# Reading a nanobody interface on an EIIA domain

A histidine with hydrophobic neighbours is the landmark of this site on a PTS EIIA type-1 domain-containing protein from Actinomycetes. Every structure and binding outcome here is computed, not measured.

Target: MTFTIYAPLSGTVEALSAVPDPVFSQEIIGPGFAIVPESEGAGATIDVADVGASTSDAGASADSLSIANAPISGTVHSLHPHAFAIKHRSGTGILVHLGIDTVNLKGEGFTVHASKGDAVKAGSPLITWDRSIARRAGLAVIVPVIALRPDVSMKLLVKPGTFVRAGVAIAECWEL

Starting nanobody: EVQLVESGGGLVQAGGSLRLSCVASGIDIEFNPLAWYRQPPGNERDWVATIFFGFTYYADSVKGRFTVSRDNAKNTLYLQMNSLEPEDTATYYCWDYNSGIWGQGTLVTVSS

That histidine is the target's H97, on a strand beside L95. Numbering runs sequentially along each chain, without an antibody scheme. Edited residues belong to the binder, and the residues they touch belong to the target. Each mutant is built on and compared with the incumbent, the best design so far.

## The aromatic residues and their neighbours

What does F52W/G54H do? In CDR2, F52 rests against target F24, I29, L95 and L148, while G54 makes a backbone hydrogen bond to H77. Predicted affinity is much lower, and no reliable binding arrangement emerges. Both replacements are larger, so crowding is plausible.

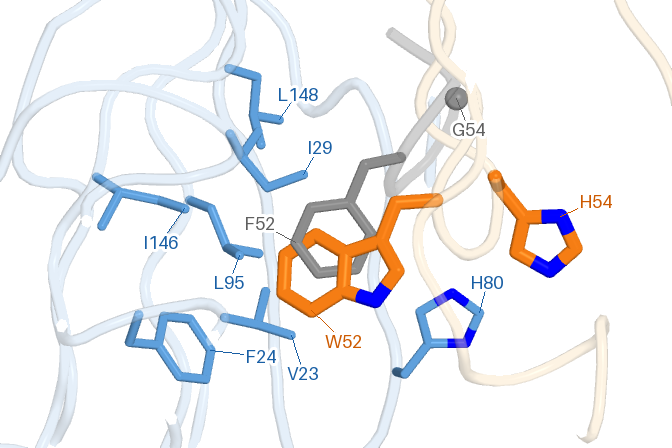
F52W/G54H near target F24, I29 and L95, with old side chains gray, new ones orange and target residues blue. These views use one predicted model apiece and draw its polar contacts as dashes; the text goes by what most predictions agree on, which may be fewer bonds.

How does F53M/Y97H fare? F53 hydrogen-bonds through its backbone to target S78 and touches H80, A83, L95 and H97; Y97, in CDR3, covers I28 and I29. The mutant is predicted to bind far worse. Methionine loses target H97, and the new histidine keeps only I28. A small polar ring may suit that greasy loop poorly, but the edits are not separated.

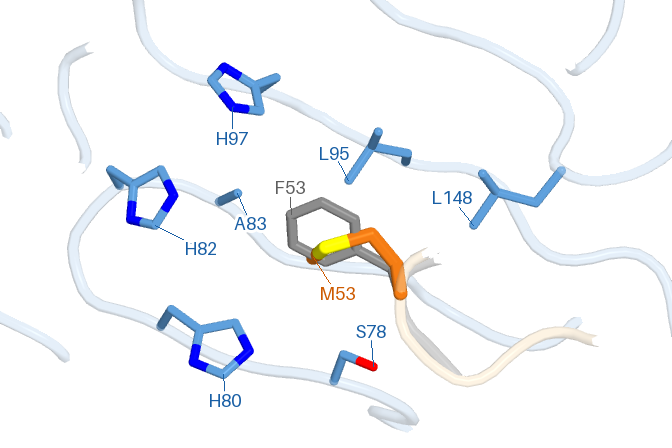
F53M beside target S78, H80, L95 and H97.

What follows from E30Y/P33K/Y57K? In CDR1, E30 touches target H80 and P33 meets V23 and I29; Y57, in CDR2, lies against R149 and P150. Predicted binding is greatly reduced, with no dependable placement. Replacing a rigid proline with a charge beside hydrophobic residues is one possible cause.

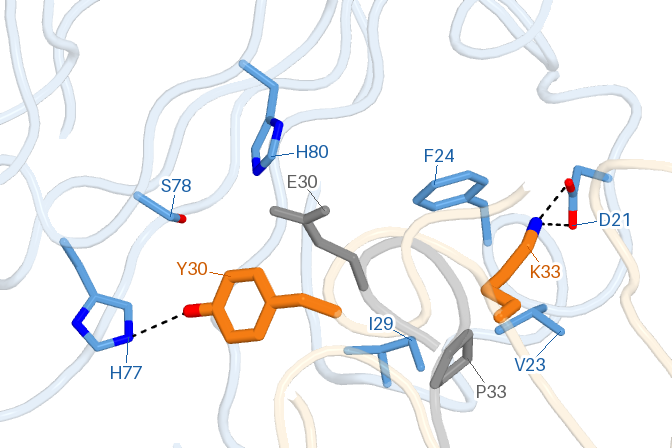
P33K and E30Y near target V23, I29 and H80.

What about F55V/Y97M? F55 spans target H77, A85, K87, G93 and L148, and Y97 covers I28 and I29. This pair is predicted to bind more weakly. Methionine keeps both isoleucines and binder N98 gains V23, but valine reaches only H77 and L148, suggesting that it is too short.

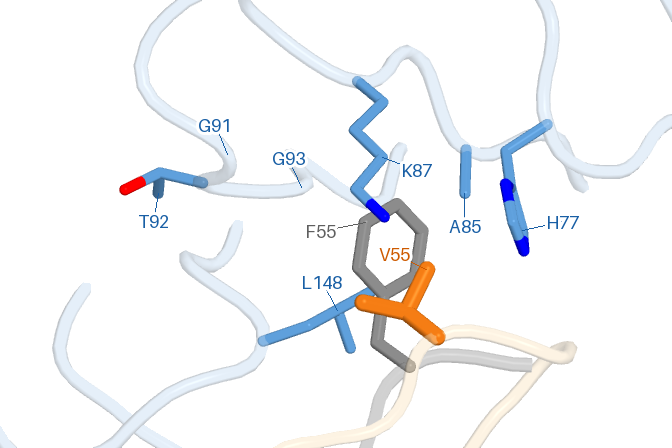
F55V among target H77, A85, K87 and L148.

How does E30K/F55M/Y97W compare? E30 touches target H80, F55 lies across the strands around A85, and Y97 meets both loop isoleucines. Predicted affinity is far lower. Lysine keeps H80, methionine misses A85 and G93, and tryptophan holds only I28. Binder P33 also loses I29, though Y57 gains D151. A flexible chain may substitute poorly for the flat ring at 55.

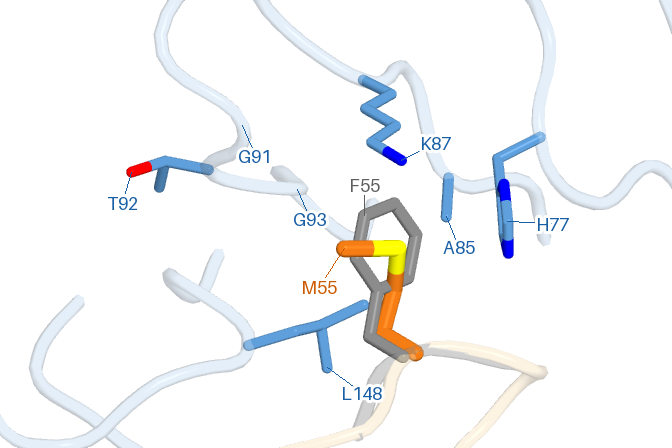
F55M among target H77, A85, K87 and G93.

What happens with F52Q/F53R/Y97P? Both phenylalanines touch target L95, and Y97 sits on I28 and I29. The combination is predicted to be severely damaging, leaving no trustworthy model of the complex. Polar and charged groups probably suit this hydrophobic surface badly, and proline may distort CDR3.

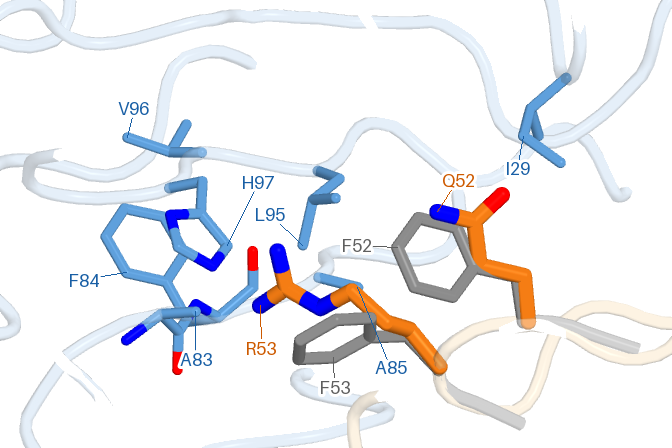
F53R and F52Q, laid onto the earlier design's pose, near target I29, L95 and H97.

## The rim and the hydrophobic centre

What does F31Y/N98K bring? F31, in CDR1, touches target H80, H82 and V103, while N98, in CDR3, only grazes D21 and V23. Predicted binding is improved, and this mutant becomes the incumbent. Tyrosine keeps the same partners. Lysine rests on V23 and forms salt bridges with D21 and D101, while binder F52 gains V23. Charge pairing is the likeliest explanation, although tyrosine may contribute.

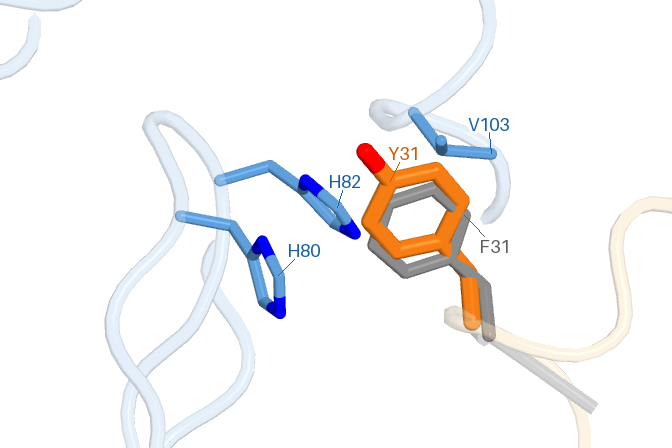
F31Y beside target H80, H82 and V103.

Where does N32Y/F52Y/Y97L lead? N32, in CDR1, has no stable partner; F52 touches target V23, F24, I29, L95 and L148; Y97 covers I28 and I29. Predicted affinity is higher, so all three edits are carried forward. Y32 brushes V103 and N104, Y52 gives up V23 and F24, and L97 keeps only I28. These contacts do not readily explain the gain.

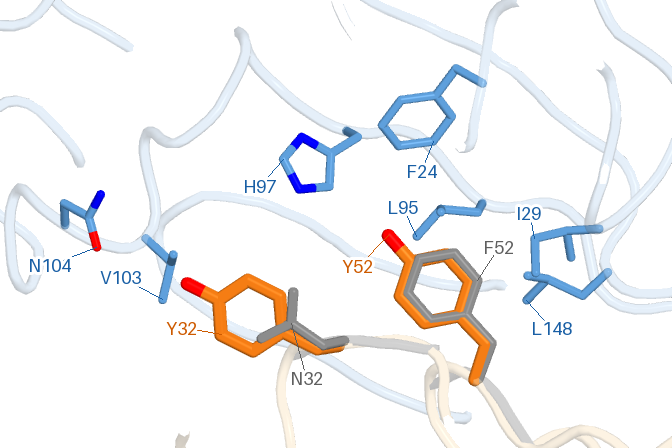
F52Y and N32Y near target I29, L95, V103 and N104.

What is the effect of Y32W/T50I/F55N? Y32 skims target V103 and N104, T50 in CDR2 grazes I29, and F55 touches H77, K87, G93 and L148. The mutant is predicted to bind much more weakly. Tryptophan finds no lasting partner, isoleucine still just grazes I29, and binder P33 loses I29. Asparagine retains only L148, hydrogen-bonding to its backbone, which probably cannot replace the ring's broad coverage.

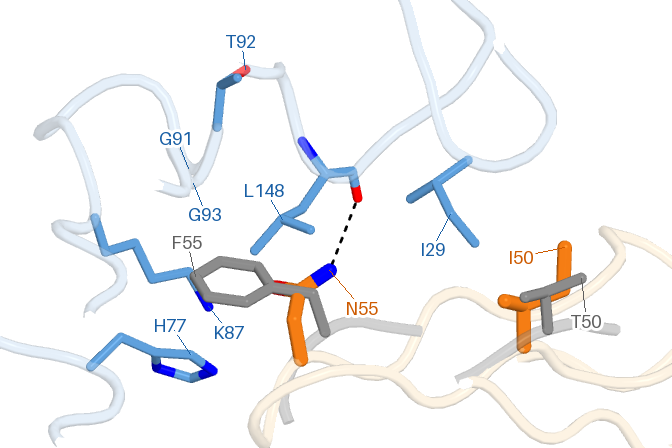
F55N and T50I near target I29, H77, K87 and L148.

And T50G/K98N? T50 lightly meets target I29, while K98 pairs with D21 and D101. Predicted binding is sharply reduced. Glycine has no steady contact, and asparagine merely brushes D21, V23 and D101. Binder P33 loses I29, and Y57 trades D151 for packing and a hydrogen bond with L148. The missing salt bridges again suggest that charge matters at 98, though glycine could also unsettle CDR2.

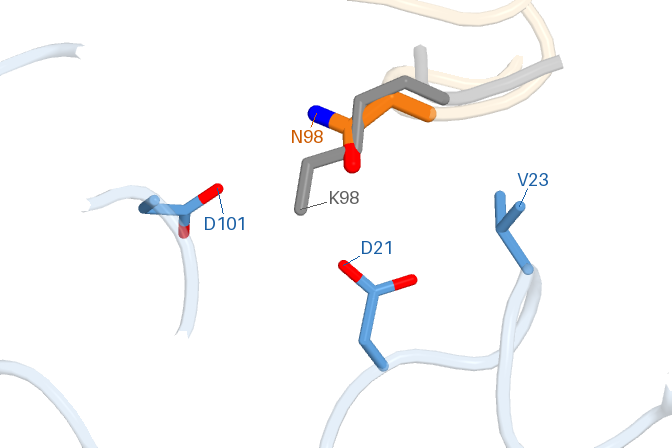
K98N beside target D21, V23 and D101.

## The strand face and the surrounding loops

What comes of F53M/S99H/G100K? F53 bonds to target S78 and packs against it, H80, A83, L95 and H97; S99 and G100, in CDR3, have no regular partners. The set is predicted to be advantageous and becomes the incumbent. Methionine gives up target H97 but adds F84 and A85, perhaps by flexing along the strand; H99 and K100 stay off the interface. F53M fared badly alongside Y97H earlier, so its companions or background evidently matter.

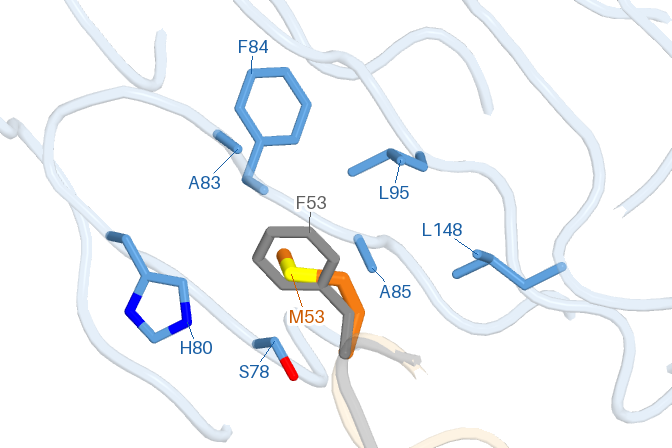
F53M against target S78, A83, F84, A85 and L95.

How does E30H/Y52V perform? E30 touches target H80, and Y52 meets I29, L95 and L148. Predicted affinity is much lower. Histidine keeps H80, but valine loses L95 and binder Y57 loses D151. Valine may underfill a space suited to a six-membered ring, though removing E30's charge could also count.

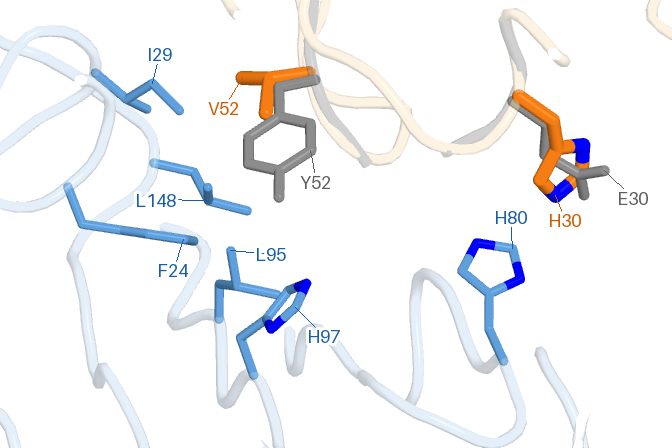
Y52V and E30H near target I29, H80, L95 and L148.

What does M53Q/G54N change? M53 spreads over target S78, H80, A83, F84, A85 and L95, and G54 bonds through its backbone to H77. The pair is predicted to bind worse. Asparagine adds a hydrogen bond to the H77 backbone, and glutamine bonds to S78 but packs only against L95. Nonpolar coverage seems more valuable here than extra polar bonding.

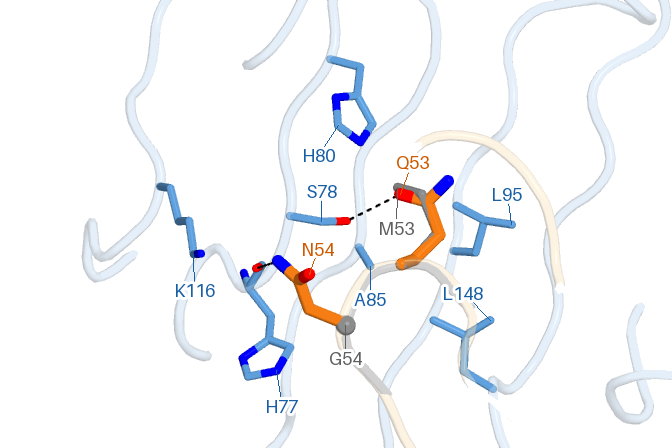
M53Q and G54N near target H77, S78, A85 and L95.

What results from Y31H/F55L/K98L? Y31 touches target H80, H82 and V103; F55 spans H77, A85, K87, G93 and L148; K98 pairs with D21 and D101. The mutant is predicted to bind far worse and cannot be placed with confidence. Losing both the ring at 55 and the charge at 98 is a plausible cause.

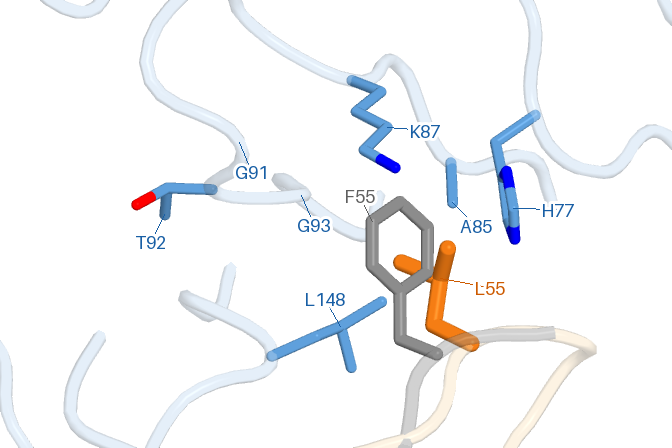
F55L among target H77, A85, K87 and L148.

How about Y31L/Y57H/L97F? Y31 meets target H80, H82 and V103, Y57 touches P150 and D151, and L97 rests on I28. Predicted binding is essentially unchanged, and the incumbent stays. Leucine loses H82, histidine loses D151, phenylalanine keeps I28, and binder M53 slips off A83, F84 and A85. Those lost contacts may be dispensable, or offset in ways the contacts do not show.

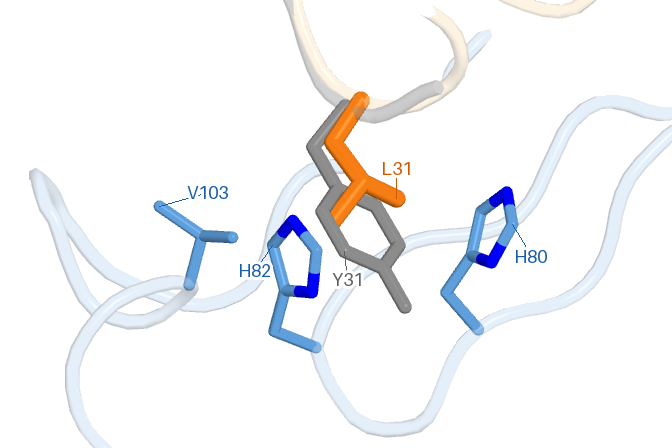
Y31L beside target H80, H82 and V103.

## What the target asks of a binder

The best design carries F31Y/N32Y/F52Y/F53M/Y97L/N98K/S99H/G100K. Its predicted affinity is far higher than the start's, and its interface is modelled confidently.

Its sequence: EVQLVESGGGLVQAGGSLRLSCVASGIDIEYYPLAWYRQPPGNERDWVATIYMGFTYYADSVKGRFTVSRDNAKNTLYLQMNSLEPEDTATYYCWDLKHKIWGQGTLVTVSS

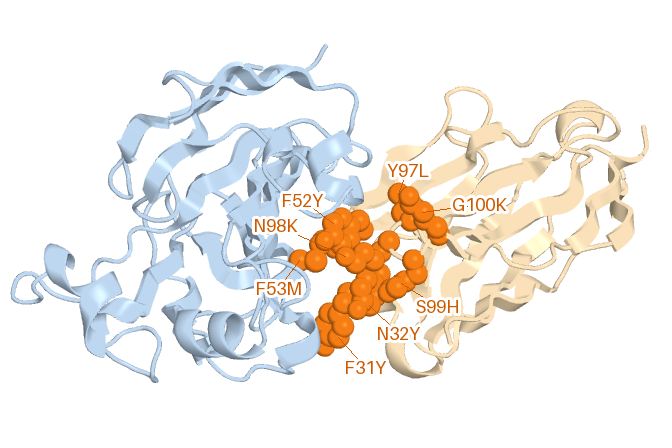
The final complex, with the target pale blue, the binder pale orange and side chains that differ from the start as orange spheres.

The predictions favor a largely hydrophobic CDR2: tyrosine or phenylalanine at 52 against target I29, L95 and L148, methionine or phenylalanine at 53 beside H80 and L95, and phenylalanine at 55 across the strands. Backbone hydrogen bonds from binder 53 and G54 hold target S78 and H77. Around this centre, they favor lysine at 98 for target D21 and D101, tyrosines at 31 and 32 near V103, and a hydrophobic residue at 97 on I28. Binder positions 31, 57 and 97 appear to allow some variation.

They disfavor strongly polar residues at 52 and 53, valine or tryptophan at 52, and losing F55 or K98. Mutants replacing E30, P33, T50 or G54 also have lower predicted affinity. Since every mutant combines edits, each single-position preference remains an inference.